# Swaps in a nanobody designed against EutQ

The target was the ethanolamine utilization protein EutQ from Pseudomonadota.

Target sequence: MSEVIHFQRSALQFQPYGGQPVERAALCRLIGAADSQTMGAGIACFDGCSIEWTVLYDELIVVLEGHFRLRLGDRVVEAGPGDVIWVPEHTALAYEGEQARVFYALYPVDWQTRNA

Starting nanobody (VHH), numbered sequentially along the chain: QVQLVESGGGMVQPGGSLRLSCAASGFTSSIVVMSWVRRAPGKGPEWVSTIYVDNGKTNYADSVKGRFTISRDNAKNTLYLQMNSLKPEDTALYYCAAVTEDEDFQHWGQGTQVTVSS

Co-folded model of the target and the binder:
């Protein structure tokens, strides 16, 4: 049986993301396949980086702090605190920001083996 | 040191065919997903196709469905893209990308150029 988990902000621990130093890009995975059979979730930080990715899941992003950018080739989505971005599976993008902190949720949580 | 090396690009007439290859080496963790992504001149990246290593299931962008076939030789750790009925809008630099079981980001190759023109 899954239990309610309280992730306090002061206890979050971030790891480097996207081959960047932790001060430029960082990820704190909150909910993974060990906790959920459906959605995953975490916190990400971006500061002076551009991390190219083609998403392998559907993703919902809420900006918590700073200035977040989602680069879609020539198009750029600029977002600030409180803004919400929907990113469908197979979108090719780059994650960018200045002192940005975002919450993300994604589906499915087992996206690395989704079709297994 | 991880490497993804694309090959098989070139110039071809509309309606022609090409087969791209991507050789993967130096990975210490198992590759679980591989993709082709292309970048046309003056445009951003566009996802083309994905294959899942465990079950061989594939997905394709609508713009290439029915014309392109992604496949993988697990023994040789090599990804392929068979491109048939090529159109001028398929002109792009084609990149191979891979994700391992331990990572939340993609490793990228250097790309191979495909040019479709009369």
């Amino acid at each position: 049986m899954s239990e309610v988990i309280h992730f306090q902000r002061s206890a979050l621990q971030f790891q480097p993301y996207g081959g960047q130093p932790v001060e430029r890009a960082a990820l704190c995975r909150l909910i993974g396949a060990a906790d959920s059979q459906t959605m995953g979730a975490g916190i990400a930080c971006f500061d002076g980086c551009s991390i190219e990715w083609t998403v392998l899941y559907d993703e919902l992003i809420v900006v918590l702090e700073g200035h977040f950018r989602l680069r879609l080739g020539d198009r750029v989505v600029e977002a600030g605190p409180g803004d919400v971005i929907w990113v469908p599976e197979h979108t090719a993008l780059a994650y960018e920001g200045e002192q940005a902190r975002v919450f993300y949720a994604l589906y499915p949580v087992d996206w690395q083996t989704r079709n297994a | 040191q991880v490497q993804l090396v694309e090959s098989g690009g070139g110039m071809v007439q509309p309606g022609g065919s090409l087969r791209l290859s991507c050789a993967a080496s130096g990975f210490t963790s198992s590759i679980v997903v591989m993709s082709w992504v292309r970048r046309a001149p003056g445009k951003g990246p566009e996802w083309v196709s994905t294959i899942y290593v465990d079950n061989g299931k594939t997905n394709y962008a609508d713009s290439v469905k029915g014309r392109f076939t992604i496949s993988r030789d697990n023994a040789k750790n090599t990804l392929y893209l068979q491109m048939n009925s090529l159109k001028p809008e398929d002109t792009a630099l084609y990149y191979c990308a891979a994700v391992t079981e331990d990572e939340d980001f993609q490793h990228w190759g250097q790309g191979t150029q495909v040019t479709v023109s009369s």

Every statement about binding here rests on prediction, with structures and outcomes alike computed rather than measured.

## F105H

Swapping the binder's F105, in CDR3, for histidine left predicted affinity about the same. Both rings lay against target G18. Glycine has no side chain and leaves its backbone exposed, a surface that either flat ring could plausibly cover. The starting design remained the reference, the best design so far and the basis for the next mutant.

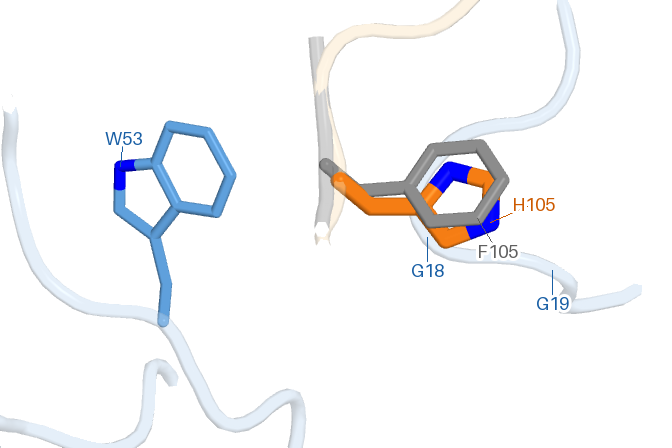
F105H with target G18, G19 and W53, showing the old side chain in gray, the new one in orange and target residues in blue. The close-ups each come from a single predicted structure, whose polar contacts are dashed; the text counts only contacts that most of the models share.

## N55Y

The CDR2 swap N55Y made no appreciable difference to the modelled interaction and was not kept. Asparagine had touched target N115 and hydrogen-bonded to its backbone. Tyrosine retained the contact without the bond, while binder F105 gained contact with target Y17, so loss and gain may have balanced.

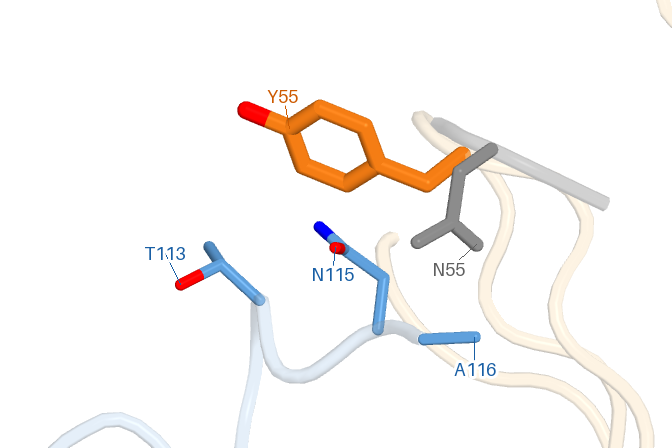
N55Y beside target T113, N115 and A116.

## T50K

With T50K, also in CDR2, predicted binding was essentially unchanged. Threonine had only grazed target L56 and H90. The longer lysine formed a salt bridge with target E89 and lay against H90, hydrogen-bonding to it. Elsewhere, binder F105 met target Y17, but binder N59 lost contact with H90. The cost of confining a flexible, charged side chain and stripping away its water may have cancelled the new attractions. The reference kept T50.

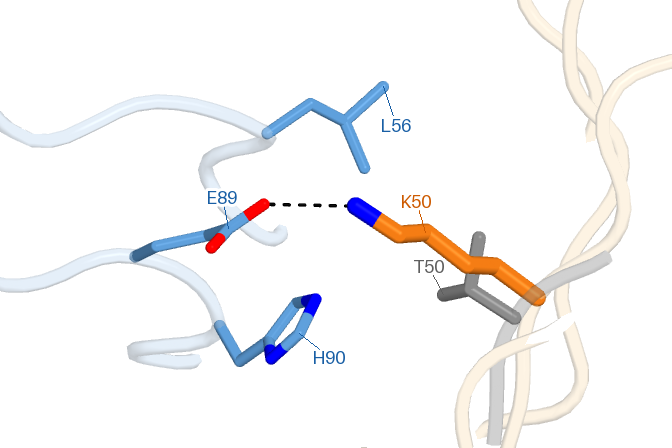
T50K with target L56, E89 and H90.

## Q106K

Predicted affinity was lower for the CDR3 mutant Q106K. Glutamine had rested against target W53 and T54 and hydrogen-bonded to the T54 backbone. Lysine kept only the W53 contact. It probably gave up part of the hold on this target strand with nothing in return, and the swap was dropped.

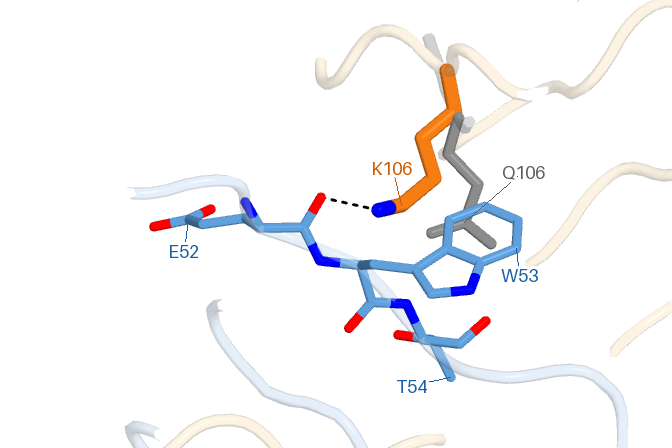
Q106K beside target E52, W53 and T54.

## F105Y

F105Y, which added a hydroxyl to the CDR3 ring, was predicted to improve binding. Tyrosine covered target Y17 as well as G18, and neighbouring binder D104 gained contact with target W111. Reaching Y17 was unlikely to be the whole explanation, because phenylalanine had done so in the N55Y and T50K mutants without a net benefit. Tyrosine may have seated this stretch of the loop better than phenylalanine or histidine did. This mutant became the reference.

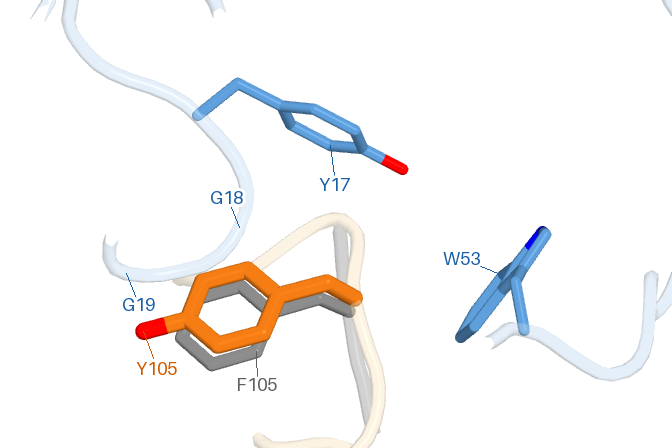
F105Y with target Y17, G18, G19 and W53.

## Q106L

The modelled interaction got weaker when leucine replaced binder Q106. Leucine still touched target W53 and T54, but its hydrocarbon side chain could not hydrogen-bond to the T54 backbone. Binder D104 also lost a contact with target L27. Leucine's nonpolar surface was apparently not enough to repay the missing bond, and the reference stood.

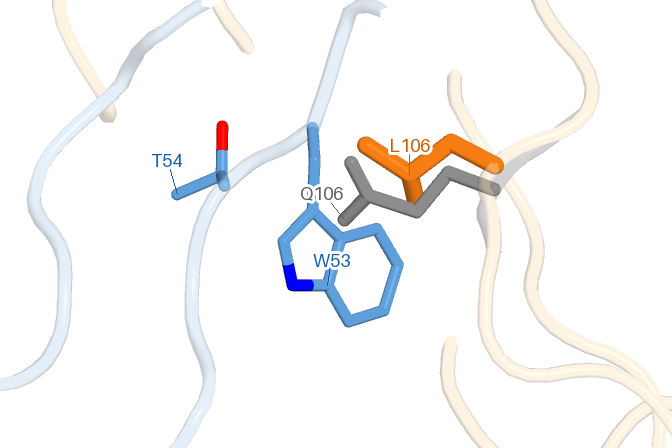
Q106L against target W53 and T54.

## V32T and D54Q

Together, V32T in CDR1 and D54Q in CDR2 gave higher predicted affinity. Threonine, close to valine in shape but carrying a hydroxyl, preserved the contact with Q112 in the target's helix and added a hydrogen bond to it. Binder position 54 stayed peripheral: aspartate had skimmed target T113 and N115, and glutamine skimmed only T113. In the framework, binder W108 gained a hydrogen bond to the backbone of target E52.

The new bonds offered a plausible explanation, but removing a negative charge could also have mattered, and neither swap was tested alone. Both were carried into the new reference.

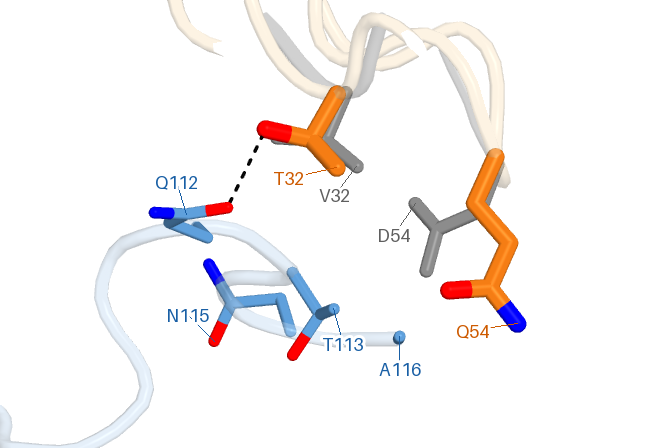
V32T and D54Q with target Q112, T113, N115 and A116.

## E103N

Predicted affinity held roughly steady with E103N in CDR3. This residue hydrogen-bonded to target Q112 through its own backbone, which asparagine could do just as glutamate had, probably explaining why length and charge mattered little. A new contact between binder V99 and Q112 brought no evident benefit, and E103 stayed.

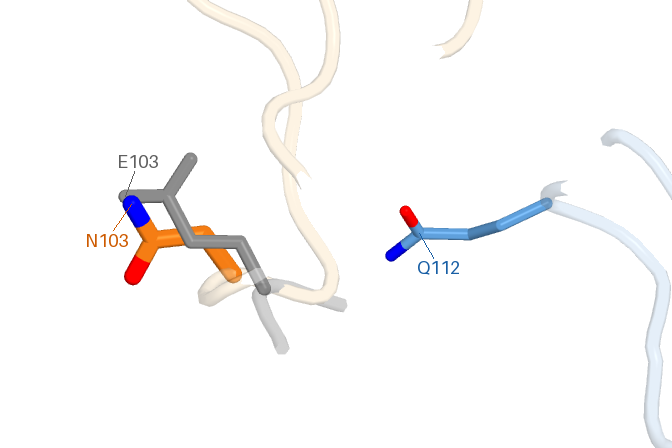
E103N beside target Q112.

## T32Y

Placing tyrosine at binder position 32 was predicted to impair binding. The ring touched target Q112 and T113, but threonine's hydrogen bond to Q112 disappeared, as did the bond from binder W108 to the target E52 backbone. A small polar group seemed to suit this spot on the helix better than a bulky ring, so the reference retained T32.

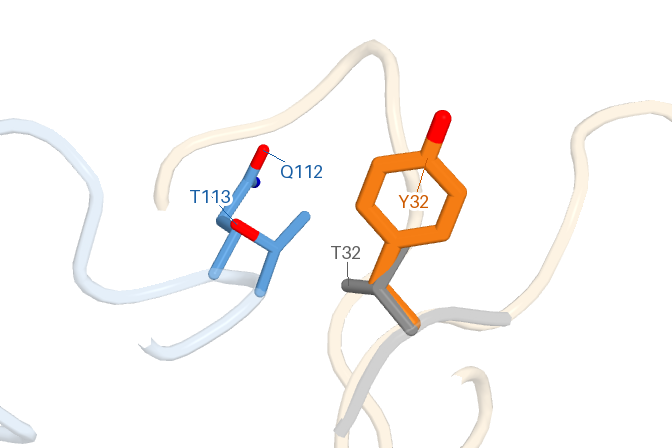
T32Y against target Q112 and T113.

## Q106F

The modelled interaction got stronger with Q106F in CDR3. Phenylalanine lay against target W53 and T54 and, like lysine and leucine, gave up the hydrogen bond to the T54 backbone. Elsewhere, binder N55 gained a hydrogen bond to the backbone of target T113, while binder W108 lost contact with W53.

Leucine had touched the same target residues with the opposite outcome, so hydrophobicity alone was a poor explanation. A broad aromatic face may have fitted against the tryptophan well enough to outweigh the lost bond, where the other side chains could not. The mutant became the reference.

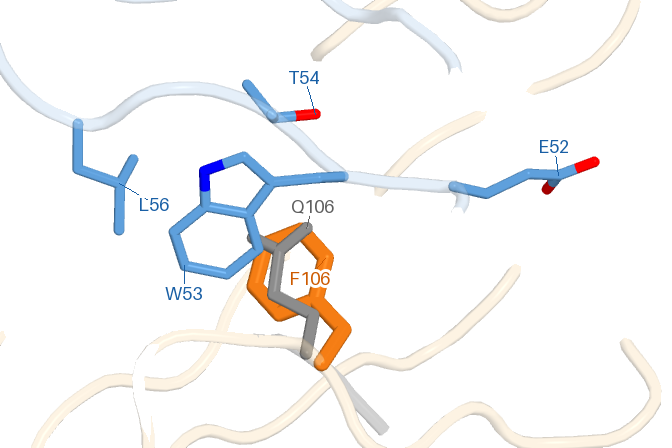
Q106F with target E52, W53, T54 and L56.

## T50Y

Predicted affinity was far lower for the CDR2 mutant T50Y, which was discarded. Where threonine had only brushed target L56, tyrosine pressed against L56 and H90 and hydrogen-bonded to H90. The surroundings shifted too. Binder Y52 gained a hydrogen bond to the target W111 backbone and binder K57 met target N115, but binder V33 lost contact with target Q112 and binder N55 lost its bond to target T113.

The large ring may have pushed neighbouring loops out of a better arrangement, although the contacts alone did not explain the size of the drop.

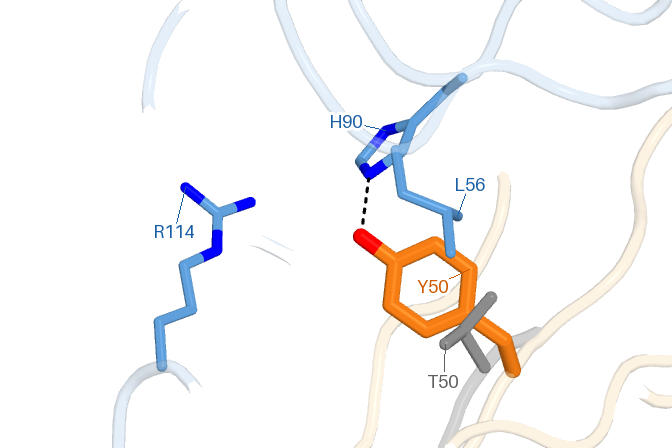
T50Y with target L56, H90 and R114.

## N59S

Shortening CDR2 residue N59 to serine had little effect on predicted binding. Asparagine had leaned on target H90, which serine scarcely reached. That contact therefore appeared to contribute little, and the reference was left as it was.

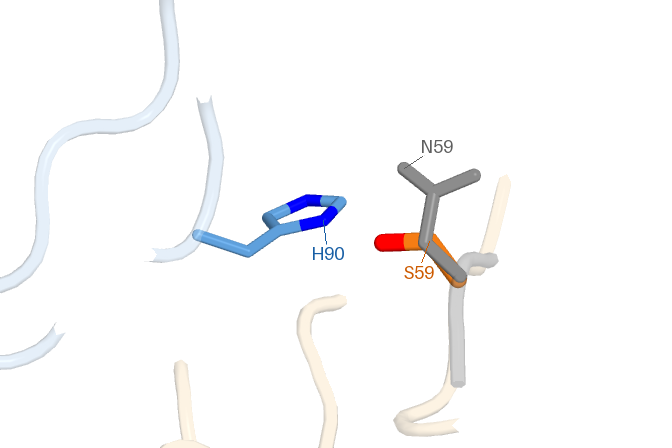
N59S beside target H90.

## Y52S

Y52S, in CDR2, weakened the modelled interaction. Tyrosine had rested against target Q112 and R114, whereas serine made only glancing contact with target T113, N115 and A116. Binder T50 and N59 picked up contacts with A116, but these apparently could not replace the broad surface that the ring had offered the target's C-terminal segment. Y52 was retained.

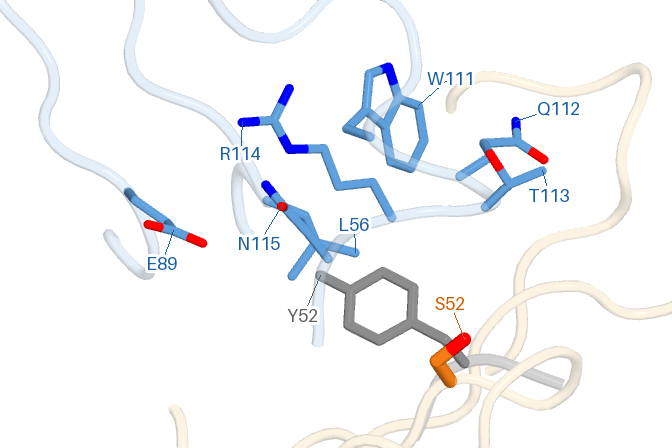
Y52S with nearby target residues including Q112, T113, R114 and N115.

## D104Y

The CDR3 mutant D104Y came out about level with the reference in predicted affinity. Aspartate had formed a salt bridge with target R29 and touched target L27 and W111. Tyrosine lost the salt bridge and the L27 contact, and instead lay against target R29, Y57, L106 and W111. The backbone hydrogen bond to target Y17 survived, though binder N55 lost its bond to target T113. Wider packing may have roughly repaid the lost polar interactions, and the swap was not adopted.

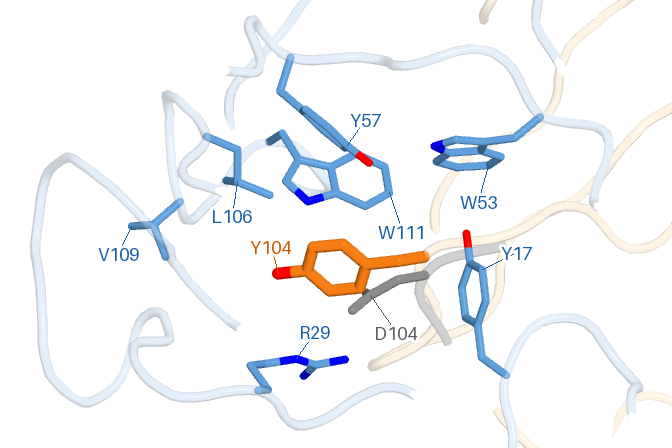
D104Y with target residues including Y17, R29, Y57, L106 and W111.

## K57W and D104E

Combining K57W in CDR2 with D104E in CDR3 left the modelled interaction about as strong as before. Lysine had sat against target R114, bringing like charges close together. Tryptophan removed that pairing and touched both R114 and target A116. Glutamate preserved the salt bridge to target R29, the backbone bond to target Y17 and the contact with target W111, but no longer touched target L27. Binder N59 also lost contact with target H90.

The swaps could each have been neutral or could have offset one another, and neither was carried forward.

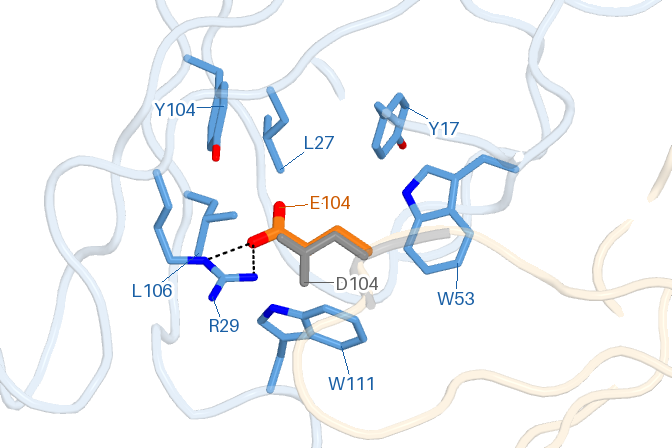
D104E with target residues including Y17, L27, R29 and W111.

## T50M

Methionine at binder position 50 was predicted to impair binding. It reached further than threonine, settling against target L56 and H90, but binder N55 lost its hydrogen bond to the target T113 backbone, as it had with T50Y. Extra bulk here seemed to disturb neighbouring contacts. Lysine, tried on an earlier reference, may have broken even because its salt bridge offset that cost. T50 stayed.

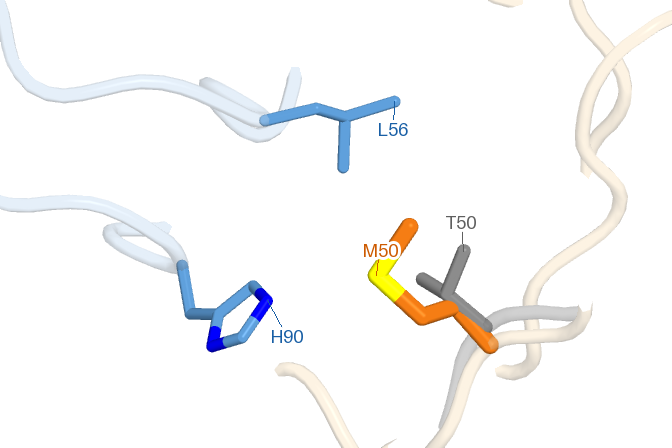
T50M against target L56 and H90.

## The final design

The best design overall was the reference established by Q106F, which carried V32T, D54Q, F105Y and Q106F. Its predicted affinity was far higher than that of the starting nanobody, and its interface was modelled with confidence.

Final sequence: QVQLVESGGGMVQPGGSLRLSCAASGFTSSITVMSWVRRAPGKGPEWVSTIYVQNGKTNYADSVKGRFTISRDNAKNTLYLQMNSLKPEDTALYYCAAVTEDEDYFHWGQGTQVTVSS

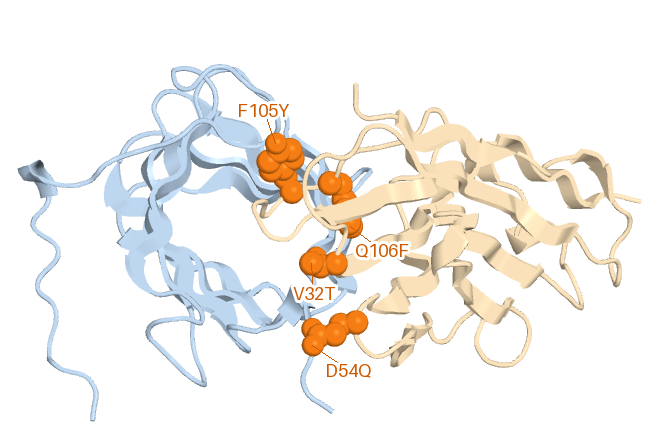
The whole final complex, with the target in pale blue, the binder in pale orange and the side chains changed by V32T, D54Q, F105Y and Q106F as orange spheres.

## What EutQ wanted from a binder

The predictions favored aromatic side chains in CDR3: tyrosine at binder position 105, over target Y17 and G18, and phenylalanine at 106, against target W53 and T54. Binder positions 103 and 104 hydrogen-bonded through their backbones and tolerated the swaps tried, with either an acid or tyrosine acceptable at 104, next to target R29.

Along the target's C-terminal segment, the models favored keeping the ring of binder Y52. They also preferred a small hydrogen-bonding threonine at 32, facing target Q112, together with glutamine at 54, although that gain belonged to the pair. The framework contacts of binder R39 with target E52, binder P45 with target A92 and binder W47 with target T54 and H90 appeared in both the starting and final designs, but their importance was untested.

The predictions argued against tyrosine at binder position 32, serine at 52, lysine or leucine at 106, and methionine or especially tyrosine at 50, where nothing tried surpassed the small threonine. Extra contacts alone did not ensure higher predicted affinity, and a larger side chain had to be weighed against the hydrogen bonds and packing lost around it.